# Reshaping a minibinder's interface with a PC4 domain protein

The target is the transcriptional coactivator p15 (PC4) C-terminal domain-containing protein from Eubacteriales.

Target sequence: MAQTQFEIVRHLHSFPIVEGAKYQKEVNLVSWYGKEPKYDIRGWSEEQGYKKPGRGISLSEEEFRELISIGEDLLY

Starting binder: SLKELLSEFASKLIDFFNAEDAKPVLEEIAETDDPEEAKKIADKAYDEAMESDDENADKMATAIIVFLLFYKIAWRLLEKKKKQ

All structures and outcomes here are a model's predictions, plausible but untested by experiment.

## Around the target's helix and strands

Problem: Is predicted binding increased, decreased or unchanged by Ala74→Gly in the binder's helix 4?

Solution: Essentially unchanged. Alanine has no lasting target contact, and glycine only grazes target Leu75. A salt bridge appears between binder Glu51 and target Lys22, without evident benefit. The starting binder remains the parent sequence, on which variants are built until one improves on it.

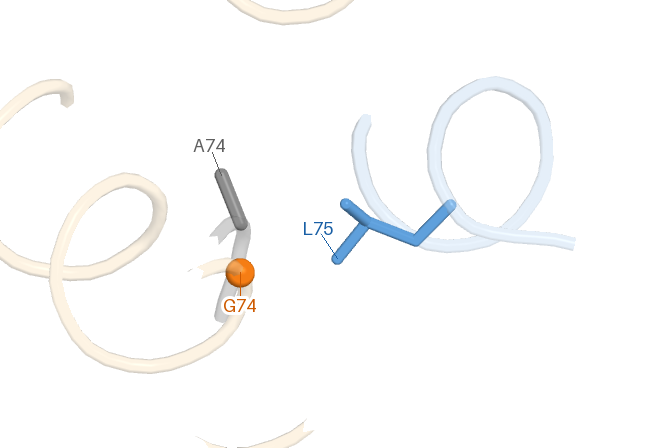
Ala74→Gly beside target Leu75, with the old side chain gray, the new one orange and the target's residues blue. Throughout, dashed lines are the polar contacts of just the one model drawn; some don't hold up in repeat predictions, and the text doesn't count them.

Problem: Phe17→Tyr in helix 1: good idea or bad idea for binding?

Solution: Neither, really. Predicted binding holds steady. Phenylalanine rests against target Ile57, which the more polar tyrosine only brushes, while contacts elsewhere come and go. The swap is set aside.

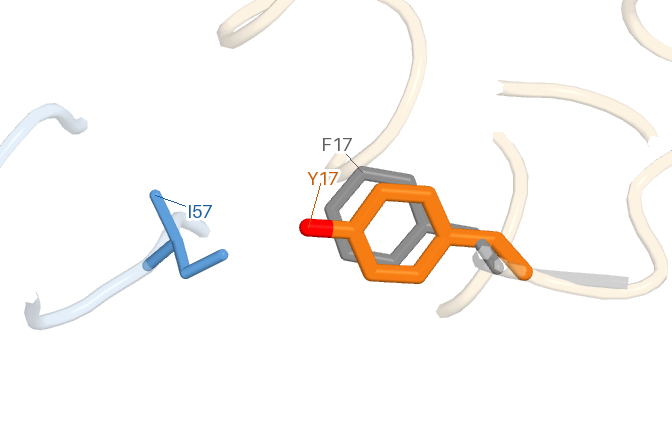
Phe17→Tyr near target Ile57, with the old binder overlaid on the new pose.

Problem: So if we introduce Asp58→Gln and Leu69→Lys in helix 4, does binding go down?

Solution: Yes, it is predicted to drop sharply. In the parent sequence, Asp58 forms a salt bridge with target Arg55, and Leu69 lies against target Phe15. The variant cannot be placed reliably. Removing a charge pair could hurt, as could putting a charge beside an aromatic ring, and neither swap is kept.

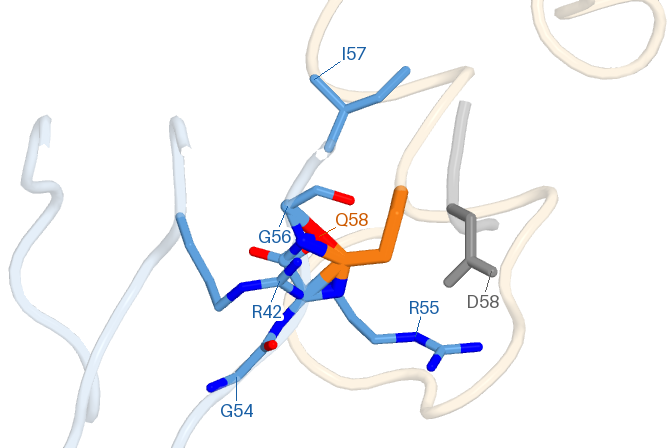
Asp58→Gln with target Arg42, Arg55 and Gly56.

Problem: How would you classify binding after Asp43→Gln and Asp47→Glu in helix 3: increased, decreased or unchanged?

Solution: About unchanged, in the model. Gln43 still meets target Val18 and Ala21, and a hydrogen bond replaces the salt bridge to target Lys25. Glu47 retains aspartate's hydrogen bond to the backbone of target Lys22. The new side chains apparently do similar jobs, and the parent sequence stays.

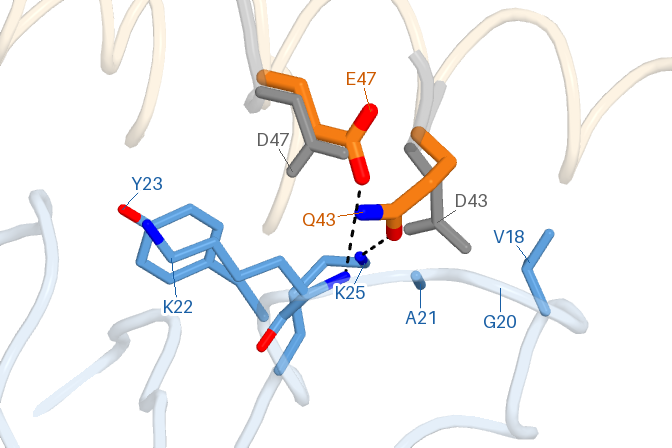
Asp43→Gln and Asp47→Glu with target Val18, Ala21, Lys22 and Lys25.

Problem: What about Phe9→Leu in helix 1 with Ala57→Leu in helix 4, good idea or bad?

Solution: Neither, as computed affinity hardly moves. Phe9 spans target Ile70, Gly71 and Leu74, whereas leucine keeps only the last. Binder position 57 skims target Arg55 either way. New contacts elsewhere, including binder Leu77 with target Tyr76, may compensate. The pair is not adopted.

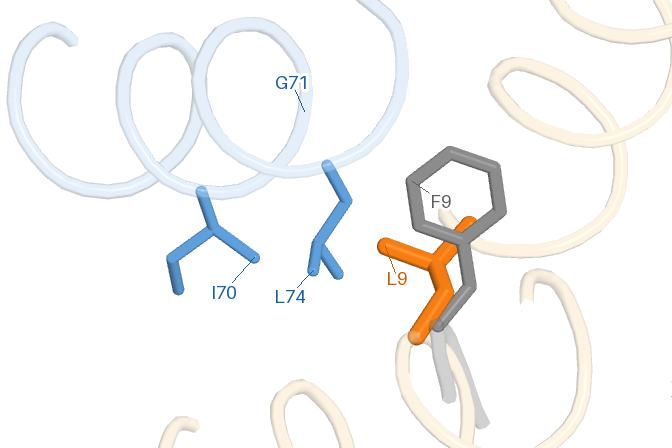
Phe9→Leu with target Ile70, Gly71 and Leu74.

Problem: If we put Asp58→Lys and Ile65→Tyr into helix 4, does binding go down?

Solution: Yes, predicted binding falls steeply, and no dependable arrangement of the complex emerges. Lysine would put a positive charge where aspartate pairs with target Arg55. Tyrosine may crowd the space that isoleucine fills among target Lys25, Ile41 and Arg42. Either could be responsible, and both are discarded.

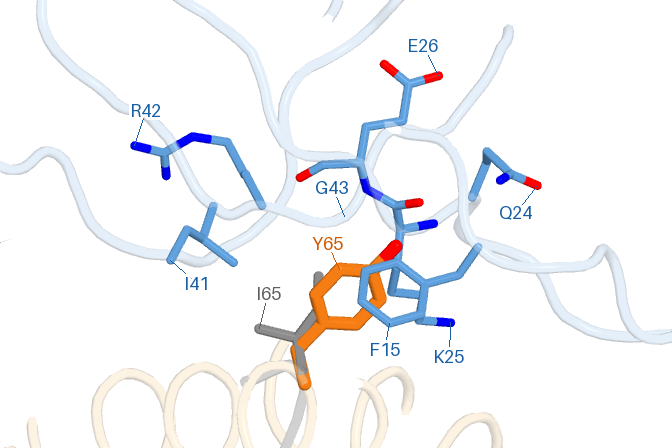
Ile65→Tyr, overlaid on the earlier pose, with target Phe15, Lys25, Ile41 and Arg42.

Problem: Do Leu13→Ala in helix 1 and Met50→Ile in helix 3 leave binding increased, decreased or unchanged?

Solution: Decreased, by prediction. Leu13 has only a glancing contact with target Leu67, while Met50 lies across target Tyr23, Gly54 and Arg55. The variant's placement is uncertain. Branched isoleucine may fit less well than flexible methionine, or alanine may leave a gap. We keep the parent sequence.

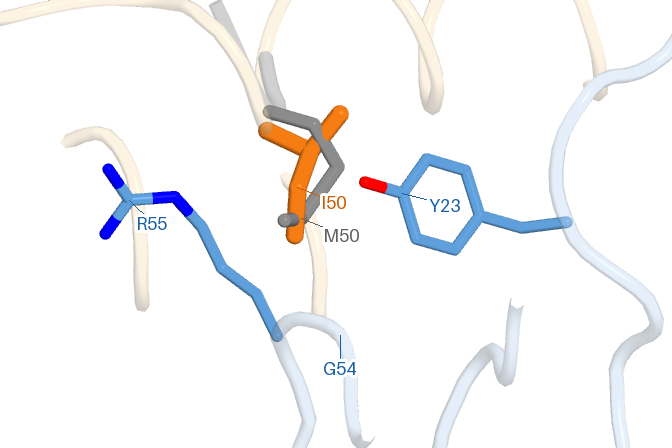
Met50→Ile with target Tyr23, Gly54 and Arg55.

## The target's Leu74 patch and Tyr23 loop

Problem: Leu5→Met in helix 1: good idea or bad idea?

Solution: Neither, really. Modelled binding stays level. Leucine contacts target Leu74, and methionine reaches target Leu75 as well. One flexible, nonpolar side chain seems to serve as well as the other, so leucine stays.

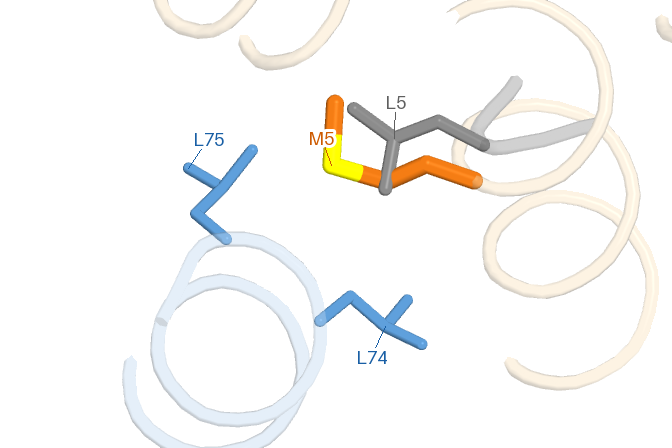
Leu5→Met with target Leu74 and Leu75.

Problem: So if we introduce Phe9→Ile and Asp47→Glu, does binding go down?

Solution: No, it is predicted to go up. Ile9 gives up the ring's contacts with target Ile70 and Gly71, keeps Leu74 and adds Leu75. Glu47 preserves the hydrogen bond to target Lys22's backbone and now leans on target Tyr23, perhaps through its extra methylene. Binder Ile65 and Leu77 also pick up target Phe15 and Tyr76, respectively. Neither swap is tested alone, so credit goes to the pair, and this variant becomes the parent sequence.

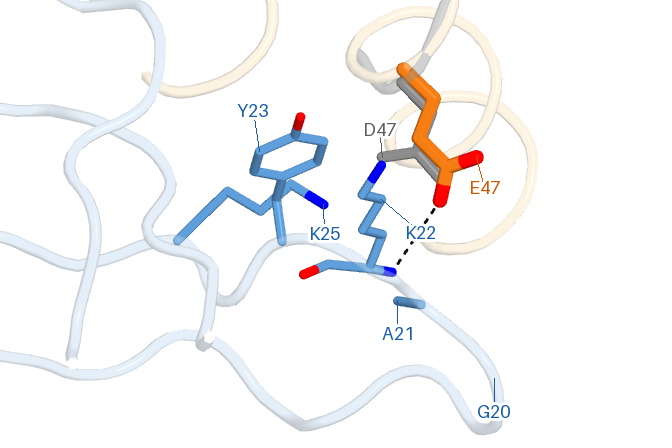
Asp47→Glu with target Lys22, Tyr23 and Lys25.

Problem: Is binding increased, decreased or unchanged by Met50→Gln with Leu69→Ile?

Solution: Increased, the model predicts. Gln50 keeps methionine's contacts with target Tyr23, Gly54 and Arg55 and adds hydrogen bonding to that arginine, involving the backbone of each residue. An amide plausibly suits this exposed stretch of strand. Ile69 meets target Phe15 as leucine does, though binder Ile65 loses that contact. Both swaps enter the parent sequence, their shares of the gain unresolved.

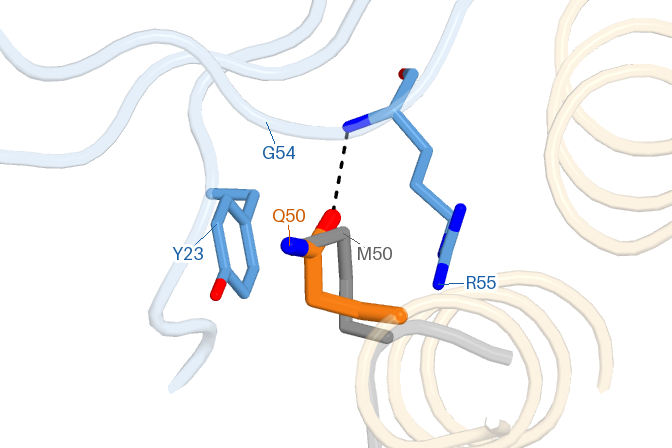
Met50→Gln with target Tyr23, Gly54 and Arg55.

## The target's Arg55 strand and helix tip

Problem: Asp58→Glu with Leu77→Met, both in helix 4: good idea or bad?

Solution: Bad idea; predicted binding drops. Glu58 keeps the salt bridge to target Arg55 and adds a hydrogen bond to target Gly56's backbone. Met77, like leucine, contacts target Leu75 and Tyr76. These contacts do not explain the loss, and the pair is dropped.

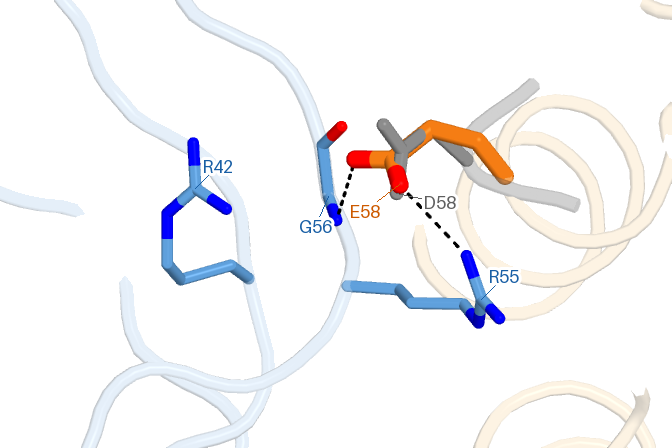
Asp58→Glu with target Arg42, Arg55 and Gly56.

Problem: If we introduce Leu5→Phe alone, does binding go down?

Solution: Yes, it drops in the model. The ring keeps the contact with target Leu74, but binder Ile9 loses target Leu75 and binder Leu77 loses target Tyr76. Given that methionine is tolerated in an earlier variant, rigid bulk may be what unsettles the neighbours. Leucine stays.

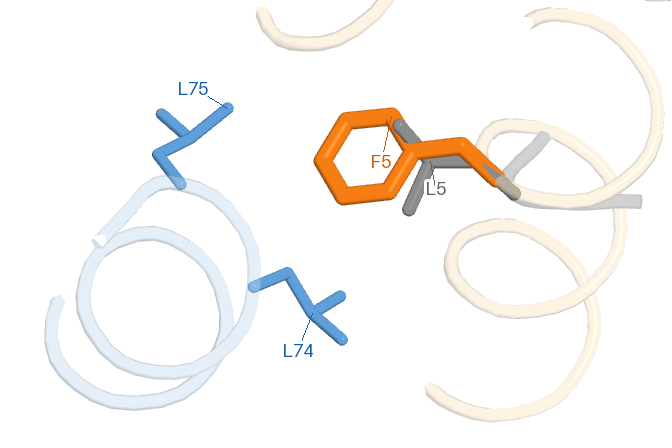
Leu5→Phe with target Leu74 and Leu75.

Problem: How would you classify binding after Gln50→Glu and Lys72→Leu: increased, decreased or unchanged?

Solution: Roughly unchanged, as computed. Glu50 keeps glutamine's packing and the hydrogen bond to target Arg55's backbone, but loses the one made by its own backbone. On helix 4, Lys72 scarcely reaches target Pro16, and leucine finds no consistent partner. The parent sequence stands.

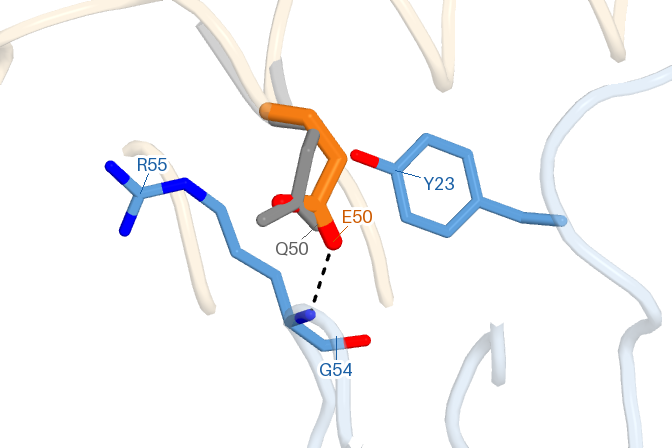
Gln50→Glu with target Tyr23, Gly54 and Arg55.

Problem: Now Gln50→Glu with Ile69→Leu: good idea or bad?

Solution: Bad idea; expected affinity falls. Glu50 loses the same hydrogen bond as before. Leu69 retains target Phe15, which binder Ile65 and Leu68 now also touch, so added contact is no guarantee. Comparison with the previous variant suggests that isoleucine suits position 69 better, although Lys72→Leu could be masking a cost of glutamate there. Neither swap is kept.

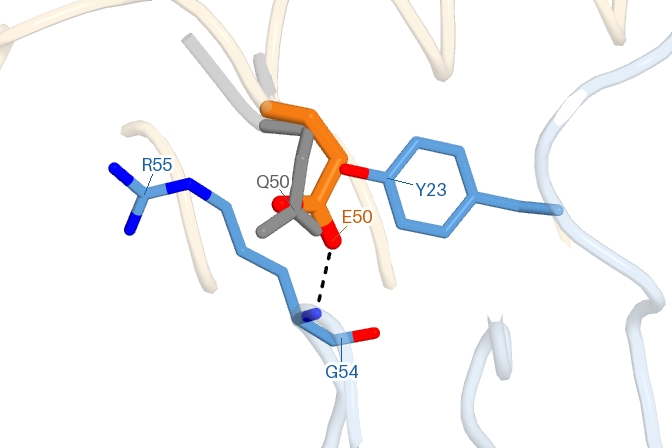
Gln50→Glu beside target Tyr23, Gly54 and Arg55.

Problem: So if we introduce Leu5→Trp and Ile73→Val, does binding go down?

Solution: Yes, the predicted drop is large. Trp5 adds target Leu75 to its contact with Leu74, but the shorter Val73 on helix 4 loses Leu75. Binder Ile9 and Leu77 lose the same partners as with Phe5, again suggesting crowding, although valine may share the blame. A new hydrogen bond from binder Glu47 to target Tyr23's backbone does not rescue the variant, which is rejected.

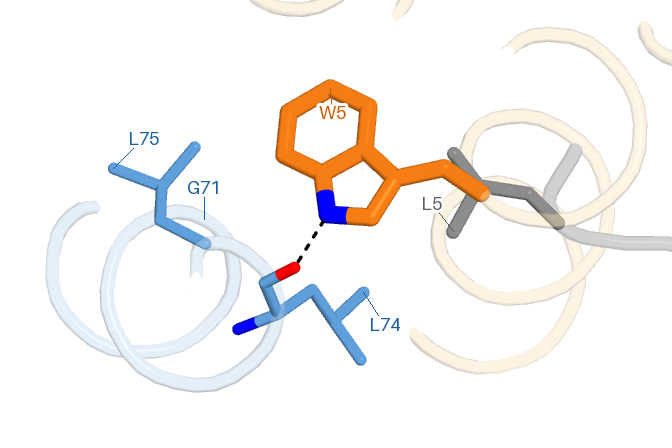
Leu5→Trp with target Gly71, Leu74 and Leu75.

Problem: Is binding increased, decreased or unchanged by Thr62→Ala in helix 4?

Solution: Increased, by prediction. Alanine gives up threonine's hydrogen bond to target Gly56's backbone and stays against target Ile57. Binder Phe16 gains target Leu59, while binder Phe17 lets go of target Ile57. A smaller side chain may let the helix settle more comfortably on the strand, with no hydroxyl to strip of water. The swap joins the parent sequence.

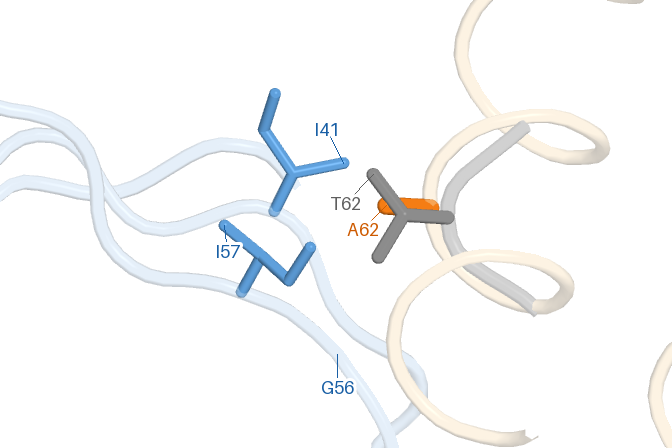
Thr62→Ala with target Ile41, Gly56 and Ile57.

## The whole interface

The best design carries Phe9→Ile, Asp47→Glu, Met50→Gln, Thr62→Ala and Leu69→Ile, and is predicted to bind far better than the starting binder.

Final binder: SLKELLSEIASKLIDFFNAEDAKPVLEEIAETDDPEEAKKIADKAYEEAQESDDENADKMAAAIIVFLIFYKIAWRLLEKKKKQ

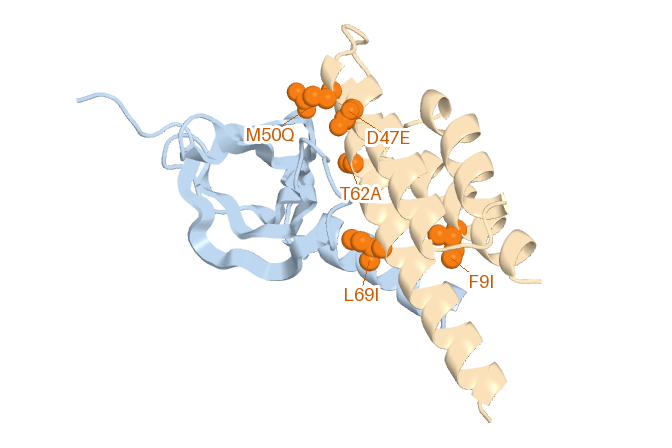
The final complex, with the target pale blue, the binder pale orange and side chains that differ from the start as orange spheres.

So what does this target want? Along its helix, from Leu67 to Leu75, the predictions favor a nonpolar surface, supplied by binder Leu5, Ile9, Phe16, Phe70, Ile73 and Leu77. Against its strands they favor binder Ile65 and Ile69 near target Phe15, and a small alanine at binder position 62, the only gain traced to a single swap.

The favored polar contacts pair binder Asp58 with target Arg55 and binder Asp43 with target Lys25, though glutamine seems tolerable at 43. Binder Tyr46 and Gln50 hydrogen-bond to the target's backbone and, with Glu47, gather around target Tyr23.

The predictions argue against aromatic bulk at binder position 5. More tentatively, because these swaps come in pairs, they discourage replacing the binder's Asp58, shortening Leu13 or Ile73, and placing isoleucine at 50, tyrosine at 65 or lysine at 69.